Substitutions in a nanobody modelled against an LpdD-like protein

The target is an LpdD-like chaperone-like domain-containing protein from Bacillota: MFRIGFVDTLPGKEPIYLTMNAESIRRVEACAGTGRHVVRAAATVTPDGVIVELLGGERPHVGAVALGMPRPSLEDPSRVSSNVAVVPVLGHKDDEVARPAAARAAQELNRIVVVVAGLHVDRAGPDDIKLLVKNAGTALDRLIELVRQASGGSAC

The starting nanobody, numbered sequentially along its chain, is: QVQLQESGGGLVQAGGSLRLSCAASGSTSSIYRMGWYRQAPGKLRELVAAIYSDGVTIYADSVKGRFTISRDNAKNTVYLQMNSLKAEDTAVYYCNARSSEGGSYFFYWGQGTQVTVSS

Co-folded model of the target and the binder:
């Protein structure tokens, strides 16, 4: 029923369109969490697409790249869905973060989105992973709101 | 997963107040944001207010200064205190929760509660 990566339980929501100053490139960023669990989401916003970095923990790195491509939903063409292509870096599981982030951002912004993800905490237990994923959700959520705005900014 | 139950809607005179509640149950530990949206007939659903798990709040411009969102973390419940209500605040109010778990994002919605402001 729902796609892995982004699930909205109220289908039929209208597409969200990006509002931009004409032809400008701008930078926005947002953060969530503290200490060794901080996640930073940063975007370079262009007229045609958005480049996103989703980095954090003790050793931010390049762990995966995901390309999100918006398309009309097959179930309801008035809604936006997405296709995602993912390239993981050997030895990293950041594709499990990059893919859903790209899917969500492409759908919410109705734009092509590239996400580079790299989140790491040394000797991570299950609680560390849950907190990093939660903080990534918060940071991405805030970043998307900043992208929708017409000006640059920071929520760090 | 997550179920949301709204309460507190009803009929109120313009200038009056209401307090909405939304209790979350199920897998609530990964919720990073809860909030309220509203939808009047023939209009798109719009954000009213939201609160992140770290306490940061956001508000629509149309309700700033009149509405206050708050959270009781122990009860996984958010509240919307609505003061100085106007006829244009009449809508169905929906609770929303956003979670990030297992490499996925989930947006959950309640069934809605009607708020009607009479002049």

All structures and binding effects described here are predictions, and none has been measured.

1. Y32A+R98P is made from the starting nanobody, the first reference. In CDR1, Y32 hydrogen-bonds to target R104 and D141 and rests against target K134, G137, T138 and D141. In CDR3, R98 forms a salt bridge with target D141 but lies near the like-charged target R104. The modelled interaction gets much weaker, and no reliable pose emerges. Losing both the ring and the charge probably leaves target D141 poorly partnered, and proline may also distort the loop.

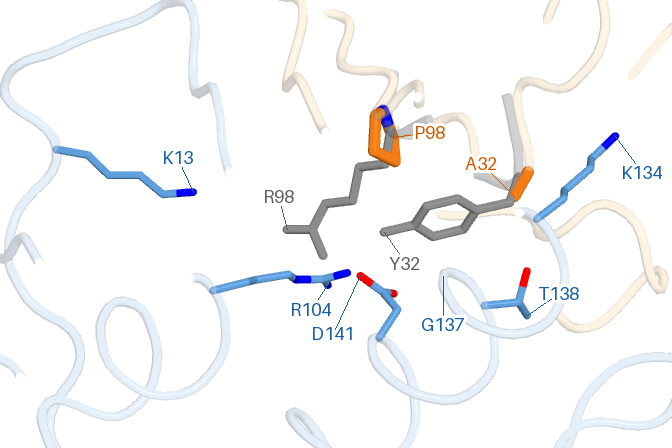
Y32A+R98P overlaid on the earlier pose near target R104, K134 and D141, with old side chains gray, new ones orange and target residues blue. The close-ups each come from a single predicted structure, whose polar contacts are dashed; the text goes by what most predictions agree on, which may be fewer bonds.

2. D54V+S100K replaces a CDR2 aspartate that pairs with target R142 and a CDR3 serine that hydrogen-bonds to the backbone of target V133. The predicted effect is strongly negative, with the nanobody's placement left uncertain. Valine cannot make the salt bridge, and lysine may bring charge into a largely nonpolar patch; either could be responsible.

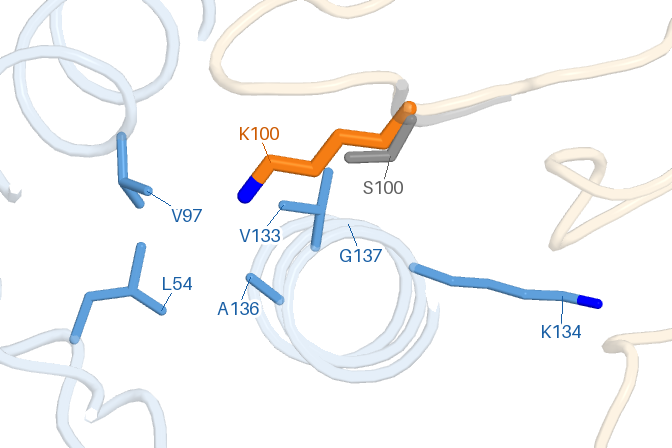
S100K overlaid on the earlier pose, with target V97, V133 and K134.

3. S104H+Y105M changes neighbours in CDR3. S104 touches target G5, while Y105 makes backbone hydrogen bonds with target G5 and V7 and lies against target P100, A101, R104, G137 and L140. This variant has a much weaker modelled interaction and no dependable pose. Flexible methionine may be a poor substitute for the broad ring, although histidine could contribute too.

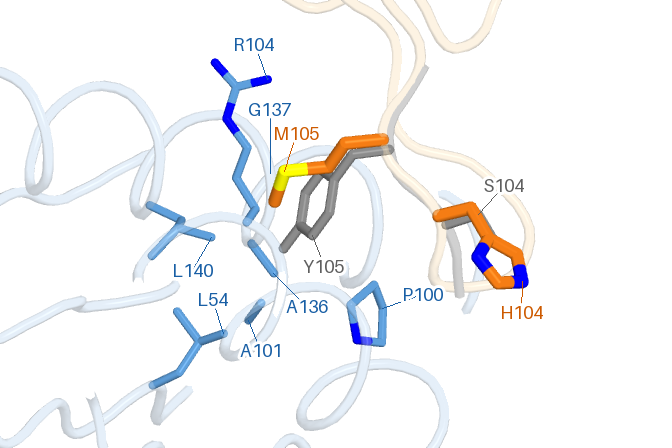
S104H+Y105M with target P100, A101, R104 and L140.

4. S53Q+G103W enlarges two small residues. S53 in CDR2 only grazes target K134, and G103 in CDR3 brushes target G5, E96, P100 and V133. The modelled interaction gets weaker. Q53 hydrogen-bonds to target K134 and W103 meets target V97, V133 and A136, but the pose shifts. The nanobody gains contacts with target E145, while S29, I31 and Y32 lose theirs with target K134. Accommodating the added bulk may cost more than it returns.

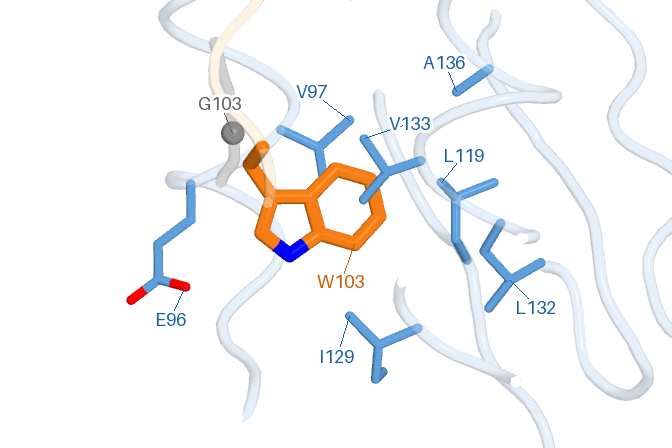
G103W with target V97, V133 and A136.

5. S29G+F107Y alters S29 in CDR1, whose backbone hydrogen-bonds to target K134, and F107 in CDR3. F107 contacts target F6, D8, R104 and E108, and its backbone bonds to target V7 and T9. The predicted effect is large and negative, and the model settles on no clear pose. Glycine might loosen CDR1, or the added hydroxyl might fit poorly, but the contacts offer no firm explanation.

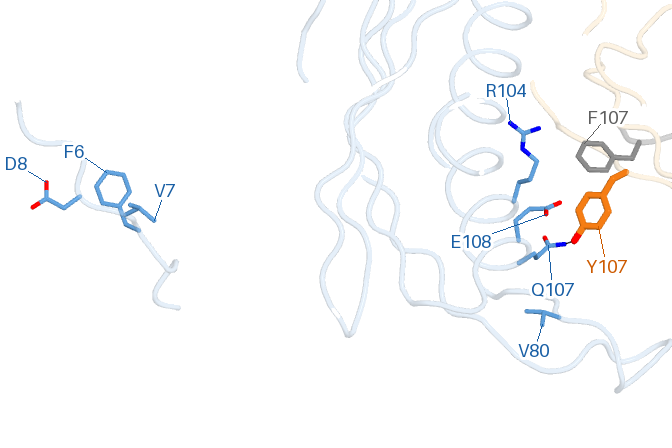
F107Y with target F6, D8, R104 and E108.

6. I31W+Y105T changes I31 in CDR1, another backbone partner of target K134, and the tyrosine spanning target P100, R104 and L140. The modelled interaction gets far weaker, without a trustworthy pose. Threonine is probably too short to cover the tyrosine's surface, and tryptophan may crowd CDR1.

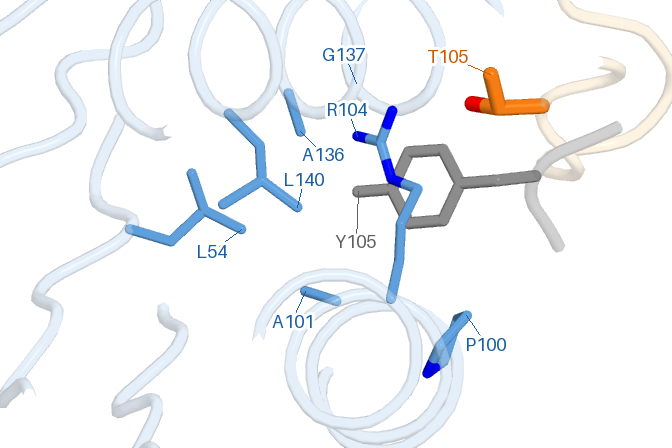
Y105T with target P100, R104 and L140.

7. Y32F+S100M removes two hydroxyls: that of Y32, which hydrogen-bonds to target R104 and D141, and that of S100, which bonds to the backbone of target V133. The modelled interaction gets stronger, and this variant becomes the reference. F32 keeps the ring's packing, while M100 reaches target V97, P100, V133 and G137. The pose shifts, and Y105 gives up its backbone bonds to target G5 and V7. Added nonpolar contact plausibly outweighs the lost hydrogen bonds, though the two substitutions cannot be judged separately.

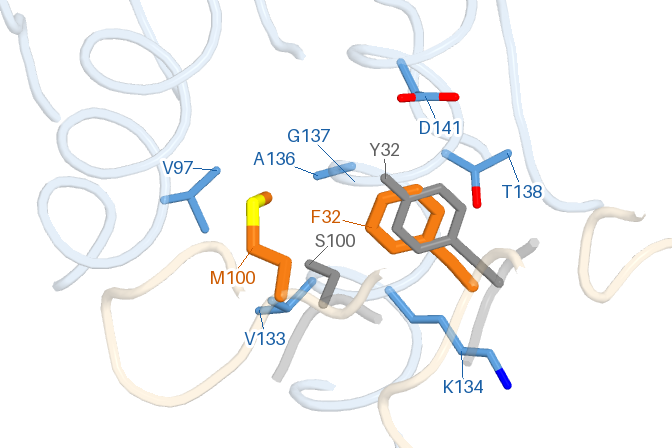
Y32F+S100M with target V97, V133, G137, T138 and D141.

8. R33W+S53D replaces the CDR1 arginine that pairs with target D141 and the serine at the edge of target K134. Here the predicted effect is strongly negative. D53 gains a salt bridge with target K134, but W33 hardly reaches target D141. Y52 also loses its hydrogen bond to target D141, and I31 its bond to target K134. The new charge pair apparently cannot repay these losses.

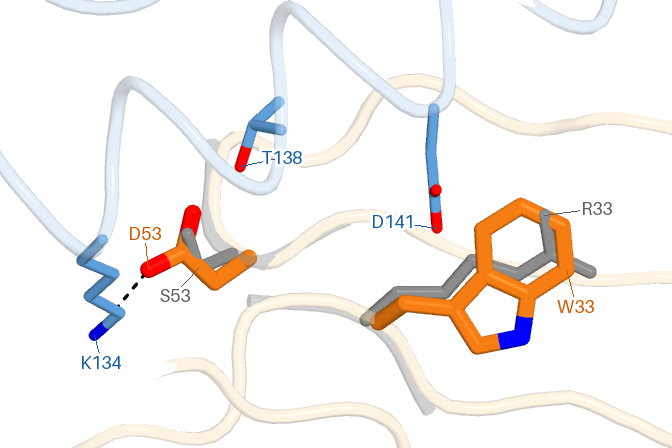
R33W+S53D with target K134, T138 and D141.

9. D54G+Y105G strips the side chains from D54, the partner of target R142, and Y105, which now lies against target R104 and L140 and hydrogen-bonds to target D141. A much weaker modelled interaction results, with no well-defined pose. Glycine supplies neither charge nor packing, and it may make both loops more mobile.

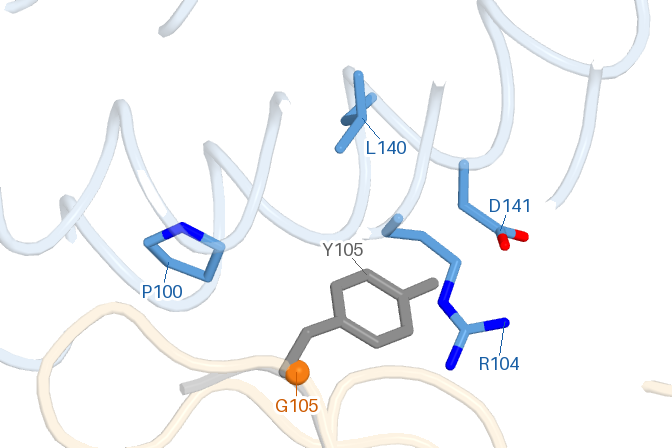
Y105G overlaid on the earlier pose, with target R104, L140 and D141.

10. F32D+Y105R puts charges in place of two rings. F32 covers target K134, G137, T138 and D141, and Y105 contacts target R104, L140 and D141. The predicted effect is heavily negative, and the pose is unresolved. Besides the lost packing, repulsion is plausible: D32 would sit near target D141, and R105 near target R104.

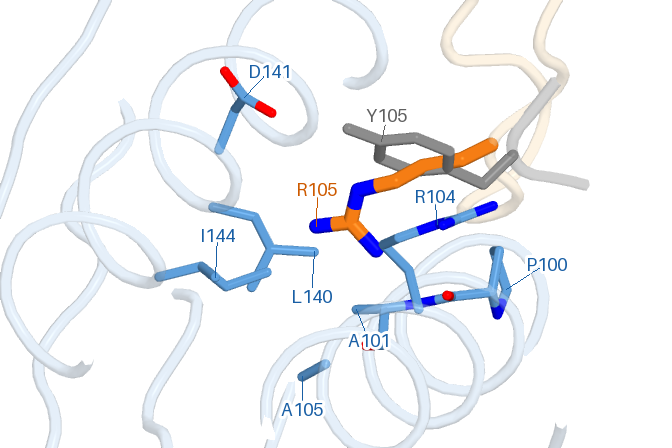
Y105R overlaid on the earlier pose, with target R104, L140 and D141.

11. S104K+F107Y changes S104, now only skimming target P100, and F107, which leans on target R104. The modelled interaction gets weaker. K104 remains peripheral, and Y107 adds hydrogen bonds to target R104 and E108, while I31 loses its backbone bond to target K134. The cause is unclear, but extra hydrogen bonds evidently do not guarantee a better prediction.

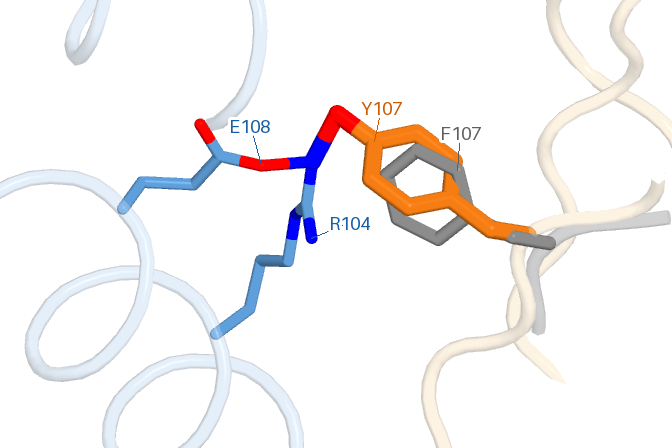
F107Y with target R104 and E108.

12. S30W+D54L replaces S30 in CDR1, which has only a glancing contact with target K134, and the aspartate paired with target R142. The predicted effect is negative and large. W30 finds target K130 and V133, and L54 touches target A32. However, the salt bridge disappears, Y52 and V56 stop packing against target R142, and M100 leaves target G137. This suggests that D54 helps hold CDR2 against the target arginine.

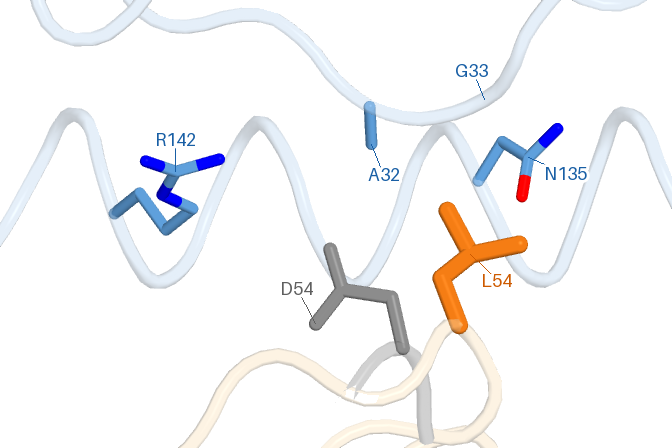
D54L with target A32 and R142.

13. F32N+M100A shrinks the ring over target K134, G137, T138 and D141 and the methionine against target V97, P100, V133 and G137. The modelled interaction gets much weaker, and no convincing pose remains. Asparagine and alanine probably leave too much of this helical surface uncovered.

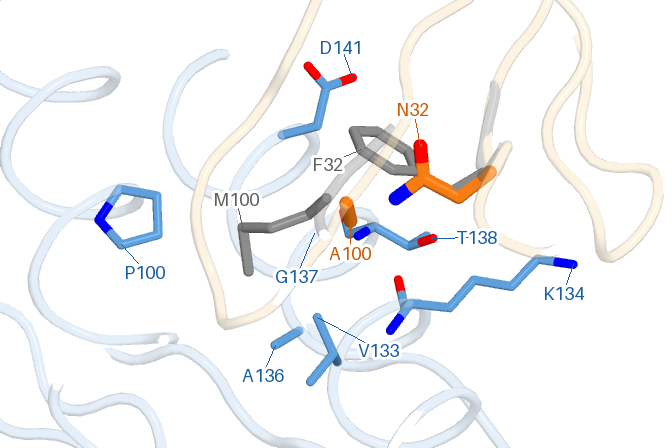
F32N+M100A overlaid on the earlier pose, with target P100, V133, G137 and T138.

14. R98K+G103M changes R98, paired with target D141, and G103, which makes only faint contact with target E96 and P100. The predicted effect is positive, making this the new reference. K98 forms salt bridges with target E108, D141 and E145, despite lying near target R104, and M103 settles against target V97, P100 and V133. As the pose shifts, R33 and framework L47 engage target E145, while S29 and I31 release target K134. Variant 4 makes a similar trade, so flexible methionine may fit better than rigid tryptophan, or K98 may make the difference.

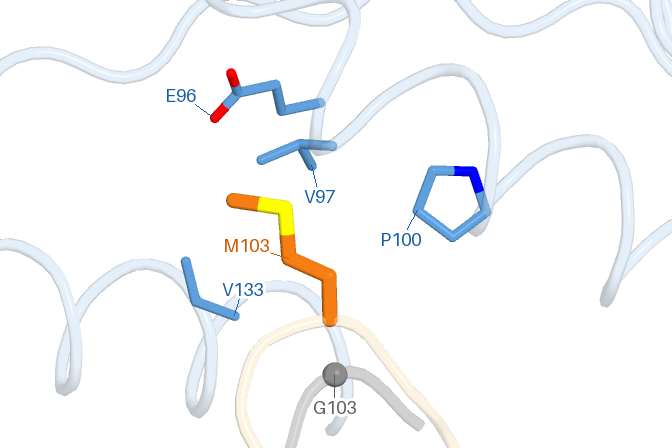
G103M with target V97, P100 and V133, the old binder laid onto the new pose.

15. F32T+Y52F alters F32, now resting on target D141, and Y52 in CDR2, which lies along target T138, D141 and R142 and hydrogen-bonds to target D141. The modelled interaction gets far weaker, leaving the placement in doubt. The missing hydroxyl at 52 may matter, but so may the missing ring at 32, whose every removal has accompanied a large predicted loss.

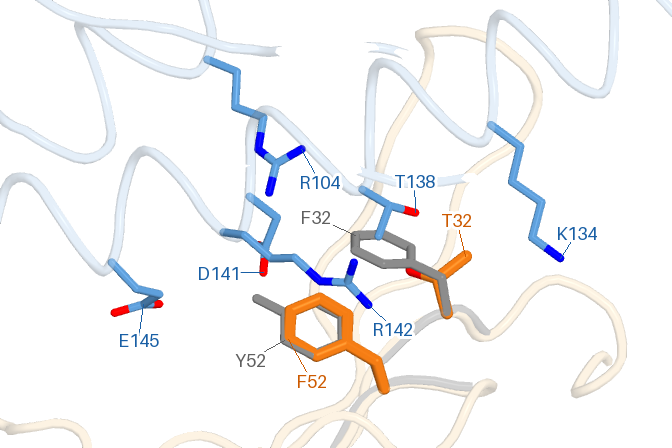
F32T+Y52F overlaid on the earlier pose, with target T138, D141 and R142.

16. D54G+I58R changes two CDR2 residues, the partner of target R142 and an isoleucine against target E145. The predicted effect is strongly negative, with no reliable pose. Arginine could in principle pair with target E145, but removing an acid and adding a base near target R142 probably makes for a poor charge match.

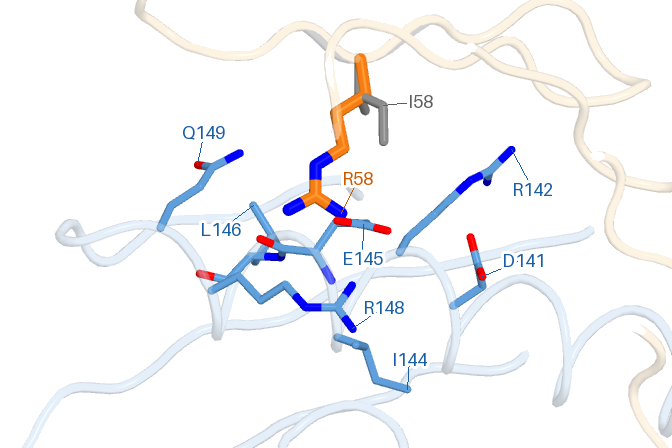
I58R overlaid on the earlier pose, with target R142, E145 and Q149.

17. S99K+F107D changes S99 in CDR3, which has no consistent target contact, and F107, now against target E108. The modelled interaction gets stronger, and the variant is carried forward as the reference. Neither new side chain contacts the target steadily. Elsewhere, I58 gains packing on target R142 and Y105 on target D141, and the Y59 backbone hydrogen-bonds to target Q149, while K98 loses its salt bridges to target D141 and E145. The benefit seems indirect, perhaps through the shape of CDR3.

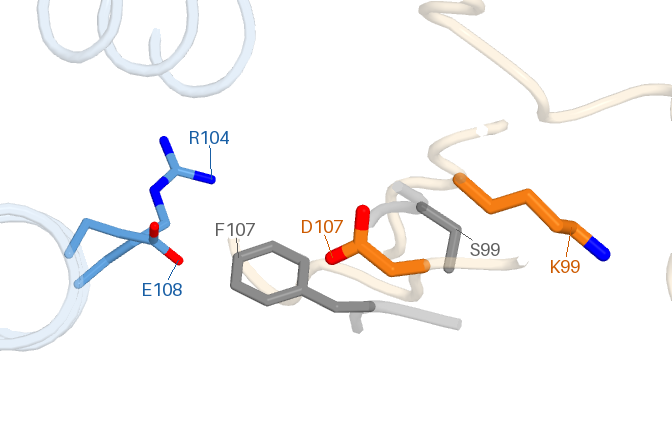
S99K+F107D with target R104 and E108.

18. Y52L+Y59G removes two CDR2 rings: Y52, against target T138, D141 and R142, and Y59, whose backbone bonds to target Q149. The predicted effect is sharply negative, and no clear pose is found. Leucine, like phenylalanine in variant 15, cannot keep the hydrogen bond to target D141. Glycine could keep its backbone bond but may destabilize the nanobody's strand.

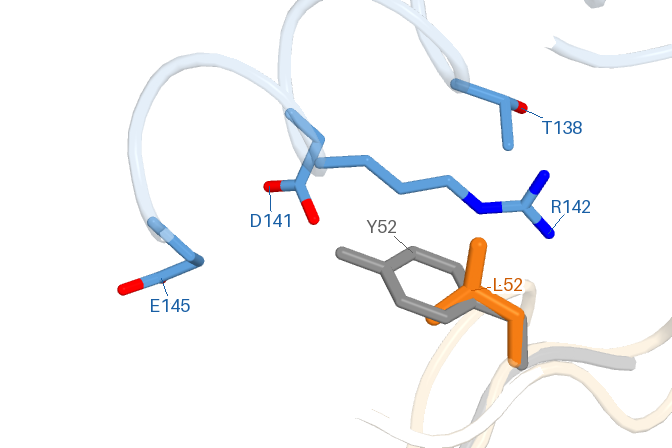
Y52L overlaid on the earlier pose, with target T138, D141 and R142.

The best design is variant 17, carrying Y32F+R98K+S99K+S100M+G103M+F107D. Its modelled interaction is much stronger than that of the starting nanobody, and its interface is predicted with confidence: QVQLQESGGGLVQAGGSLRLSCAASGSTSSIFRMGWYRQAPGKLRELVAAIYSDGVTIYADSVKGRFTISRDNAKNTVYLQMNSLKAEDTAVYYCNAKKMEGMSYFDYWGQGTQVTVSS

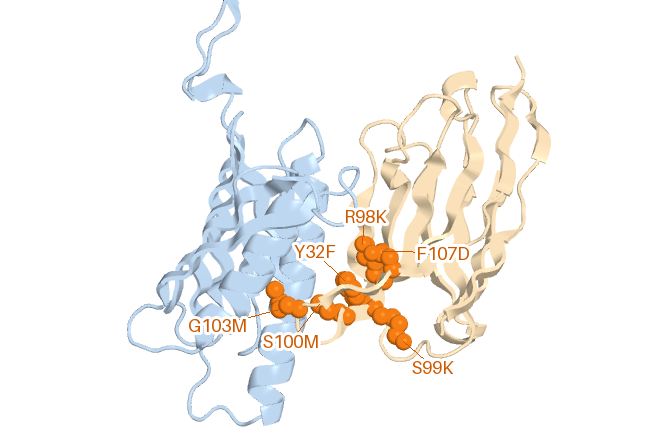
The whole final complex, with the target pale blue, the binder pale orange and the side chains that differ from the start as orange spheres.

The predictions favor a binder built around the target helix carrying T138, D141, R142 and E145. Binder R33 supplies a positive charge for target D141 and E145, D54 a negative charge for target R142, and Y52 a ring and a hydrogen bond to target D141. Binder L47, V56 and I58 add nonpolar packing around target R142 and E145. Aromatic side chains are favored at binder 32, where the hydroxyl is dispensable, and at 105, against target R104 and D141. Methionines at binder 100 and 103 suit the largely nonpolar patch of target V97, P100, A101, V133 and G137.

The predictions disfavor removing the rings at binder 32, 52 and 105 or the charges at 33 and 54. They also give no support to adding tryptophan at 30, 31 or 103, or to seeking contact with target K134 through position 53. The initial backbone bonds to target G5, V7 and K134 appear expendable, as does the ring at binder 107. Because substitutions always come in pairs here, each single-position preference remains an inference.